# Editing a minibinder against cytidine deaminase

The target is cytidine deaminase from an unclassified Sphingomonas.

Target sequence: MNDVKPQHLIAEARKAARNAYAPYSGFGVGAAVLLTDGTIVTGANFENASYGLSLCAETVALATISAQGRLRDVAEIGVIGGLIGPDGPQGTTPVSPCGRCRQIINEAAQLGDRDLPIHCGAAEGDAITTYKLSELLPAAFGPKDLL

Starting binder sequence: GVEEEFERMSFLELFRLMAYVIRTDKFSREFIRALVKAMLEKVREENERQKMFVAGNLLDLYYMYGKEFVRDALEYVRDNLPYDAQYYVRFFFN

The predicted pose of the binder on its target:
């Protein structure tokens, strides 16, 4: 059963975002990645004082998936975020993956030979904007260019 | 205008604004370029961590908007950052 609705991925991303560690940017993000077997793997910000070492929520989820041997099985991604307030990320403006995460998602997309839907929501409210990865990274660089 | 507002902001405030700008993707290219310039103007020569924050943001902007959009800022970063930060920008010049 791979009939997971975007709203469910957004809800899982929101749960993950509550655990975001983002003291430097102040912007907390949660991601939920749907695999082809219906499994959902989540991630949230993992920032570092040496900011170049920081991992976005999408990267945390995809790294976890890669460690499970499932990097070819990524089907859809939901992402939410917002400025971190007392009760976690807040706000109604939908967020999209940062540039580095778009490139990281592209690695998985090419390995699985799928142009992934990316559902962009906010920390609060019902707004969801869905993109295909190709719309967000038109000059993509990936395994097909090297291998 | 916008440059006057950015001049009054600290480096950390500008960095946090950039994080918001990158994730919401609702700001004009002219706004983003002004913000990049303001951040670069506030980077202290001796403060390598500020340089690393900016380098990370430039990488995001490169993937979002392409090489020409950030070329002026990348050339500054190439010429004024320590060797390990220069690693990030060499990709963009090849």
């Amino acid at each position: 059963m791979n009939d997971v609705k975007p709203q469910h991925l957004i809800a899982e991303a929101r749960k993950a975002a509550r655990n975001a560690y983002a003291p430097y940017s102040g912007f907390g993000v949660g991601a939920a990645v749907l695999l082809t077997d219906g499994t959902i793997v989540t991630g949230a910000n993992f920032e570092n004082a040496s900011y170049g070492l920081s991992l976005c929520a999408e990267t945390v989820a995809l790294a976890t998936i890669s460690a499970q041997g499932r990097l070819r099985d990524v089907a859809e991604i939901g992402v939410i975020g917002g400025l971190i307030g007392p009760d976690g990320p807040q706000g109604t403006t939908p967020v999209s993956p940062c540039g580095r995460c778009r490139q990281i998602i592209n690695e998985a997309a090419q390995l699985g030979d799928r142009d992934l839907p990316i559902h962009c929501g906010a920390a609060e409210g019902d707004a969801i904007t869905t993109y295909k990865l190709s719309e967000l990274l038109p000059a993509a660089f990936g395994p097909k260019d090297l291998l | 205008g916008v440059e006057e507002e950015f001049e009054r902001m600290s480096f950390l405030e500008l960095f946090r604004l950039m994080a918001y700008v990158i994730r919401t993707d609702k700001f004009s290219r002219e706004f983003i370029r002004a913000l990049v310039k303001a951040m670069l103007e506030k980077v202290r020569e001796e403060n390598e961590r500020q340089k690393m924050f900016v380098a990370g943001n430039l990488l995001d902007l490169y993937y979002m908007y392409g090489k020409e959009f950030v070329r002026d800022a990348l050339e500054y970063v190439r010429d004024n950052l320590p060797y390990d930060a220069q690693y990030y920008v060499r990709f963009f010049f090849n």

All structures and effects on binding described here are computed predictions, not measurements.

## Binder helix 2 and the target loop around Y24

The first variant is R16F. In the binder's helix 2, R16 rests against target Y24 and S25 and hydrogen-bonds to the backbone of P23 and Y24. Predicted recognition of the target is poorer than in the starting design. Phenylalanine reaches target Y24, S25 and Y51 but cannot make those hydrogen bonds, and binder F15 and R23 lose some packing. The ring seems a poor trade for arginine's polar tip.

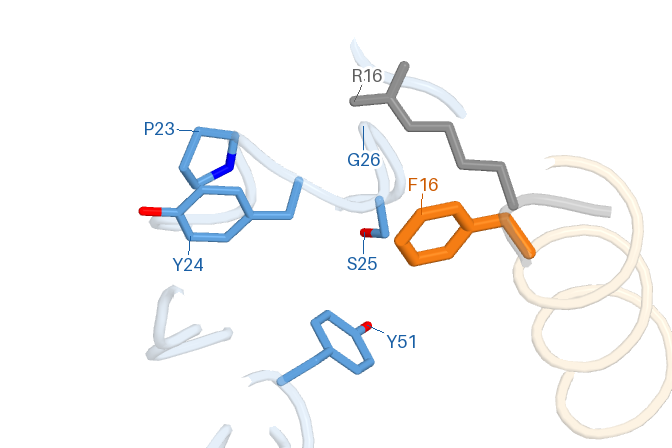
R16F, with the old side chain in gray, the new one in orange, and target residues including P23, Y24, S25 and Y51 in blue. The close-ups each come from a single predicted structure, whose polar contacts are dashed; the text follows the consensus of the predictions, so the two can differ.

R16I replaces the same loop-binding arginine with a branched hydrophobic residue. Its computed effect on binding is detrimental. Isoleucine only grazes target Y24 and S25. Both replacements remove the hydrogen bonds to the target backbone, suggesting that these bonds matter.

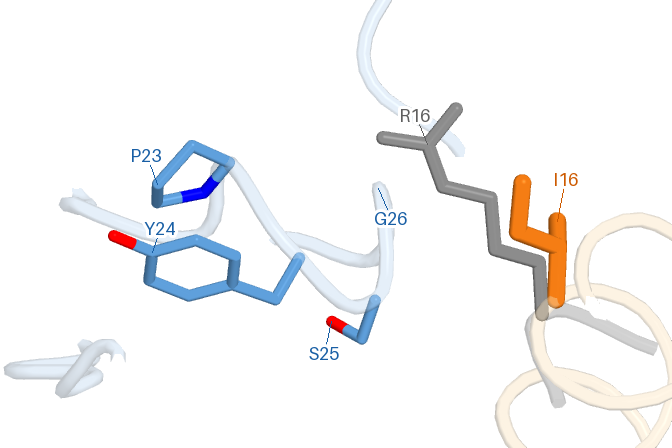
R16I beside target P23, Y24, S25 and G26.

Next comes L12E+F15L+Y63L. Binder L12 brushes target Y24, F15 lies against Y24, S25 and Y51, and Y63 in helix 4 covers G99, Q103 and L137. The variant is predicted to be a weaker binder than the starting design. E12 has no stable contact, L15 keeps only target S25, and L63 no longer reaches L137. The salt bridge from binder D25 to target R102 also disappears. Reduced packing may explain the decline, though no single edit can be blamed.

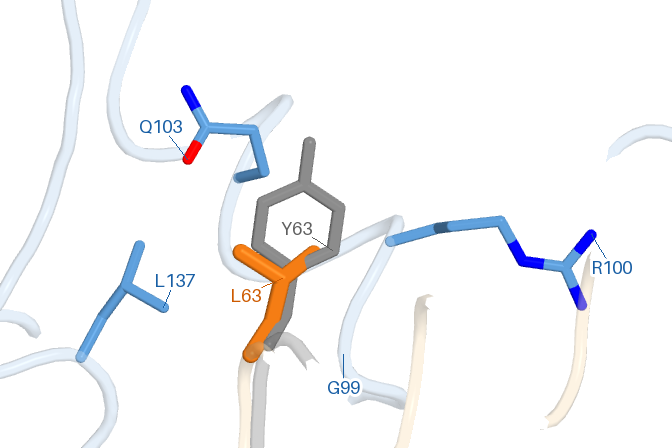
Y63L with target G99, R100, Q103 and L137.

F15L+F53M+L59F changes two binder rings that touch target Y51, along with a leucine that touches target R100. Modelled affinity declines. L15 holds target Y24 and Y51 but loses S25, while M53 and F59 keep their predecessors' partners. These small contact changes do not clearly explain the result.

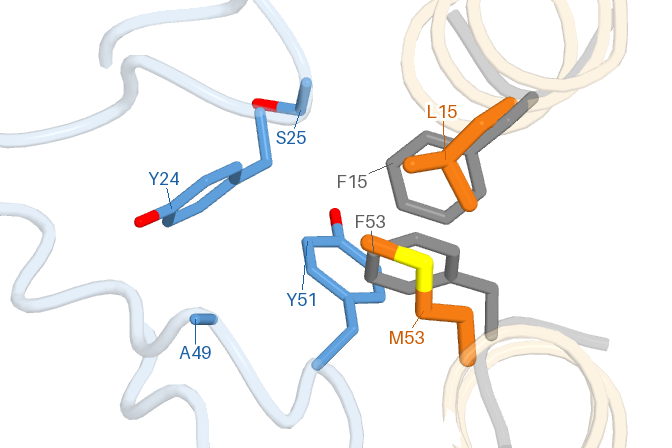
F15L and F53M near target Y24, S25, A49 and Y51.

F15Y adds a hydroxyl to the binder ring that meets target Y24, S25 and Y51. Introducing it leaves predicted affinity about the same. Tyrosine keeps those partners, so the hydroxyl appears to add little. The starting design remains the best design so far.

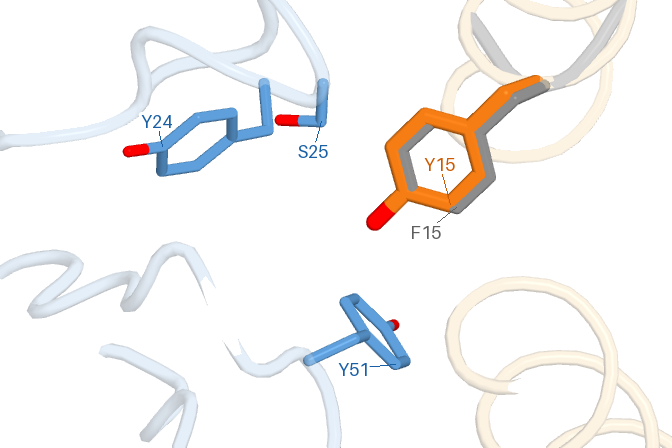
F15Y against target Y24, S25 and Y51.

## Around target Y51, R100 and R102

M52E changes a methionine in binder helix 4 that has no stable target contact. With this edit, the binder is predicted to grip the target better. E52 hydrogen-bonds to target S50 and the backbone of Y51, probably because its carboxylate can accept bonds from donors that methionine left unused. M52E is carried forward in the best design so far.

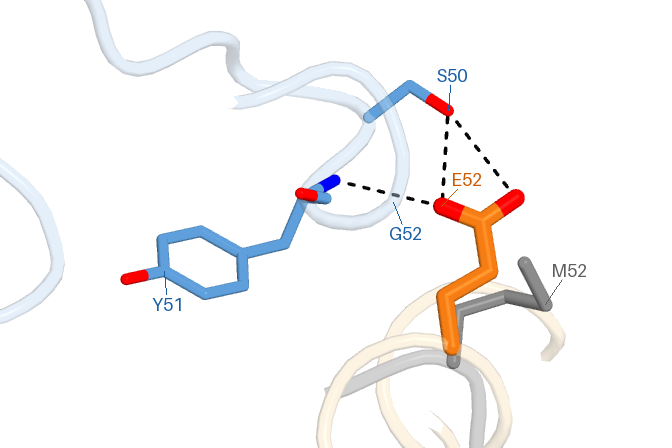
M52E beside target S50, Y51 and G52.

D25N removes the charge from a binder loop residue that forms a salt bridge with target R102. Predicted recognition stays intact. N25 hydrogen-bonds to target S96 instead, so either the bridge contributes little or the new bond offsets its loss. The variant is set aside.

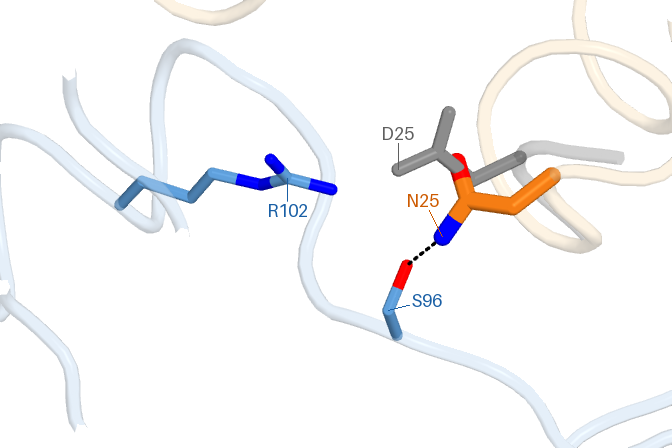
D25N with target S96 and R102.

In F15L+G56A+R71Y, the edits fall on the binder ring touching target Y24, S25 and Y51, a helix 4 glycine that skims target R100, and a helix 5 arginine without a stable contact. The computed effect on binding is neutral. L15 loses target S25, A56 gains Y51, and Y71 stays unengaged, while binder E52 loses its bond to the Y51 backbone. Gains and losses may cancel, and none of these edits is kept.

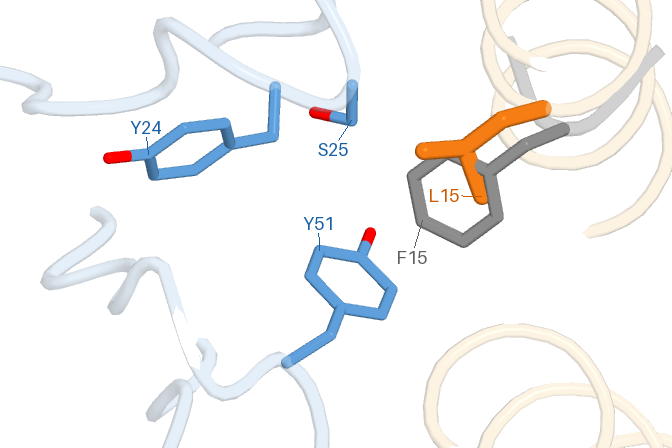
F15L near target Y24, S25 and Y51.

D25N+K51M+G56E alters the binder aspartate paired with target R102, a helix 4 lysine with no stable contact, and the glycine near target R100. Compared with the best design so far, this is the stronger binder in the model. E56 lies along target Y51, G52 and R100 and forms a salt bridge with R100, while binder E52 settles against S50. Neither N25 nor M51 engages the target steadily. An acid reaching a positive target residue is a plausible source of the gain, but G56E is not tested alone. All three edits join M52E in the best design so far.

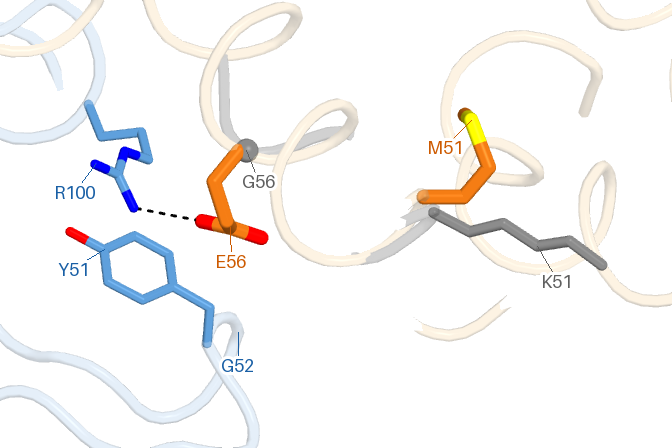
G56E and K51M with target Y51, G52 and R100.

## The target pocket around E58

F15H+I22Y+R23Y changes three positions on binder helix 2. F15 touches target Y24, S25 and Y51, and I22 touches C98. R23 lies among target F27, V29, V95, P97 and C98, forms a salt bridge with E58 and hydrogen-bonds to S96. Introducing these edits sharply lowers predicted affinity. H15 retains only target Y51, now with a hydrogen bond, and Y22 merely brushes S96. Y23 keeps much of the packing and a backbone bond to S96, but loses the salt bridge. The pocket may need a positive charge, although the other losses could also contribute.

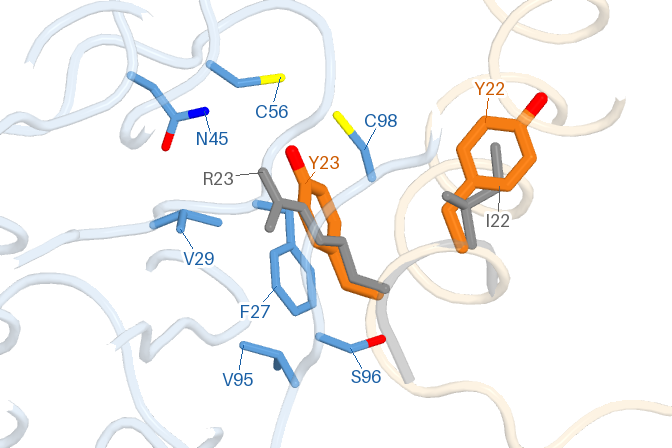
R23Y and I22Y among target F27, V29, V95, S96 and C98.

R23E+E52S+Y63G reverses that arginine's charge, shortens the binder glutamate bonded to target S50, Y51 and G52, and removes the ring covering G99, Q103 and L137. Expected affinity falls steeply. The binder cannot be placed reliably on the target, so its new contacts are unknown. Repulsion between binder E23 and target E58 is one possible cause among several.

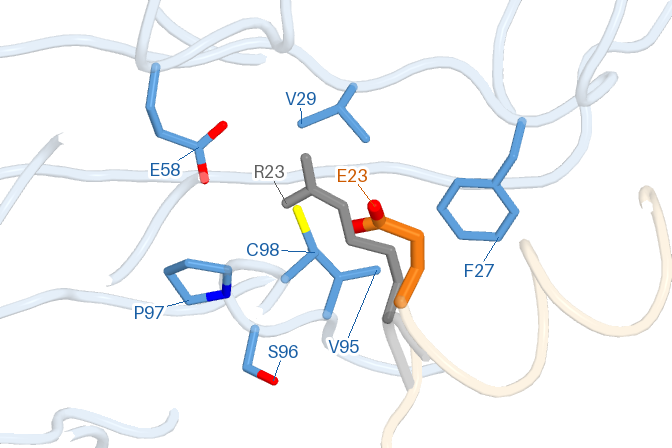
R23E with target F27, V29, E58, V95 and S96.

R23F+L59I+D60L replaces the pocket arginine and two helix 4 residues touching target R100. Of these, binder D60 forms a salt bridge with R100, hydrogen-bonds to the backbone of G99 and R100, and contacts C98. This binder is predicted to grip the target far worse. Again, no reliable bound arrangement emerges. Hydrophobic side chains cannot replace either salt bridge, a likely reason for the loss, though the edits' effects cannot be separated.

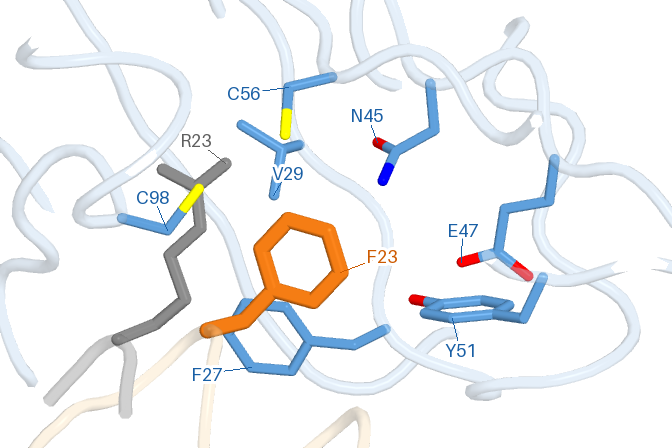
R23F with target F27, V29, Y51, C56 and C98.

## The target's aromatic loops and the helix bearing R100

F15R+K26H+Y63D puts charges in place of the binder rings at target Y24, S25 and Y51 and at G99, Q103 and L137, and changes a loop lysine touching T93. Predicted recognition is much poorer. H26 keeps target T93, but R15 engages only Y24, and D63 only G99. Binder R16 also loses its backbone hydrogen bonds to the target. New packing by binder A19 and F53 apparently cannot compensate for the missing rings and bonds.

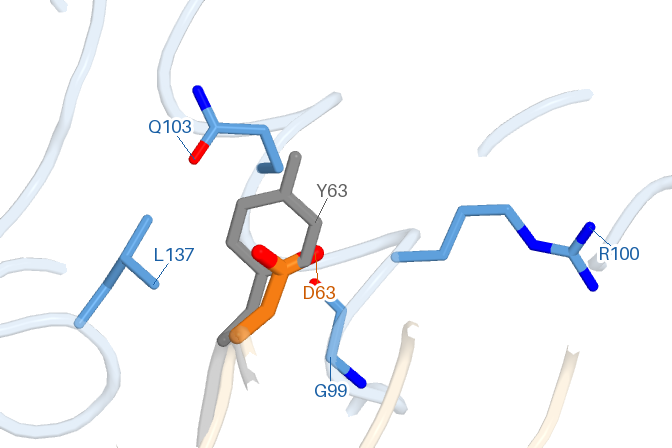
Y63D beside target G99, R100, Q103 and L137.

Y20R+I22F+L59E alters binder Y20, which rests on target F27 and L83, I22 on C98, and L59 on R100. The modelled effect on binding is strongly detrimental. R20 loses target L83, and F22 exchanges C98 for glancing contacts. E59 touches R100 without forming a salt bridge. Binder Y63 gains contact with R100, while binder R49 loses its hydrogen bond to S50. A poorer fit along helix 2 may be responsible, and an acid near R100 does not guarantee a charge pair.

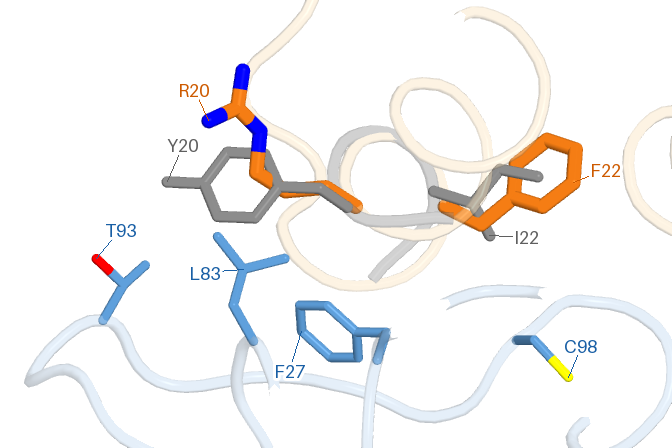
Y20R and I22F with target F27, L83, T93 and C98.

F15Y returns, now on a binder carrying four edits, where F15 still meets target Y24, S25 and Y51. This variant is predicted to be weaker than the best design so far. Y15 keeps those partners and adds a hydrogen bond to Y51, so the contacts do not explain the decline. An edit that is neutral in one design need not be neutral in another.

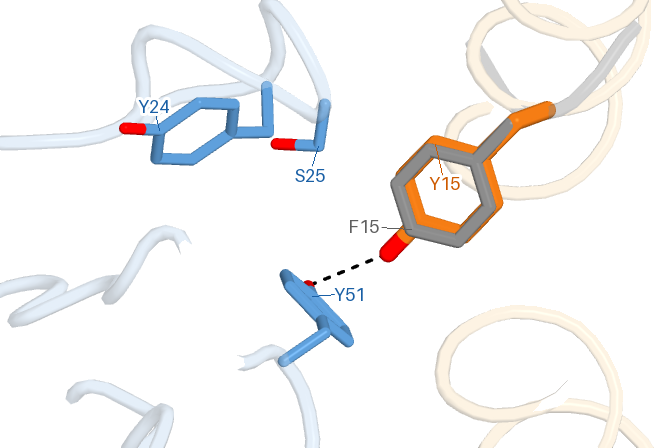
F15Y alongside target Y24, S25 and Y51.

F15Y+E56K+Y63I combines that hydroxyl with a charge reversal at the binder glutamate paired with target R100, and a smaller residue over G99, Q103 and L137. Introducing these edits greatly lowers computed affinity. K56 hydrogen-bonds to the backbone of target G52 and S54 but brings a positive charge close to R100. I63 keeps only G99, and Y15 bonds to Y51 while losing Y24. Repulsion and reduced packing are both plausible causes.

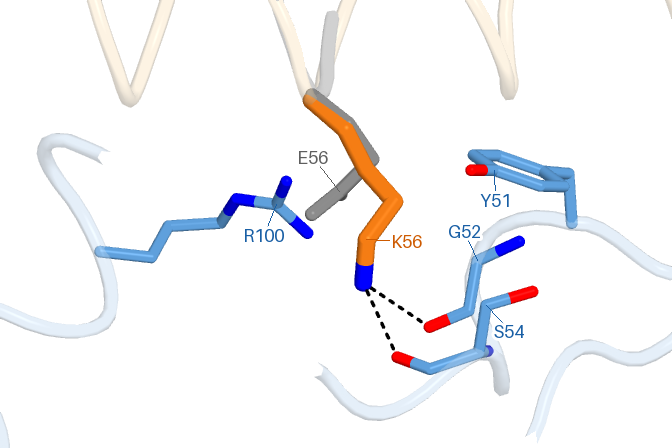
E56K near target Y51, G52, S54 and R100.

## The whole interface

The best design overall is D25N+K51M+M52E+G56E. It is predicted to bind far better than the starting design, and its interface is modelled with confidence.

Final sequence: GVEEEFERMSFLELFRLMAYVIRTNKFSREFIRALVKAMLEKVREENERQMEFVAENLLDLYYMYGKEFVRDALEYVRDNLPYDAQYYVRFFFN

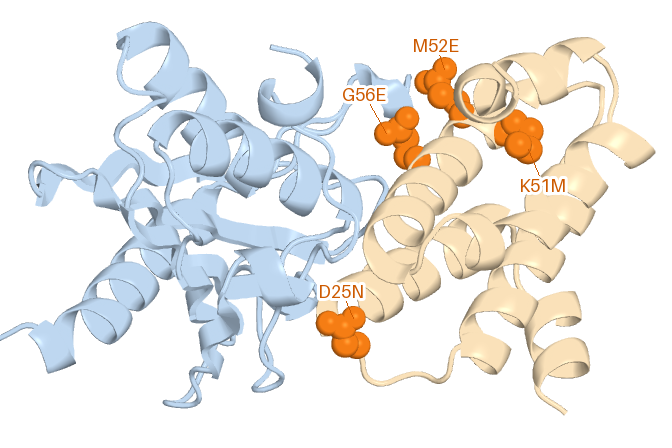
The final complex, with the target in pale blue, the binder in pale orange, and side chains that differ from the start as orange spheres.

On binder helix 2, the predictions favor arginine at 16 to bond with the target's P23 and Y24 backbone, and arginine at 23 to reach target E58. Around them, they favor phenylalanine at 15, tyrosine at 20 and isoleucine at 22 for packing.

On helix 4, they favor glutamate at 52 for hydrogen bonds to target S50 through G52, acids at 56 and 60 to pair with target R100, and tyrosine at 63 to reach Q103 and L137. Of these preferences, only those at 15, 16 and 52 rest on single edits; the rest are inferred from combinations and contacts.

Binder position 25 tolerates losing its charge. The predictions disfavor replacing the binder's key arginines or D60 with hydrophobic residues, shrinking Y63, and placing like charges beside target E58 or R100.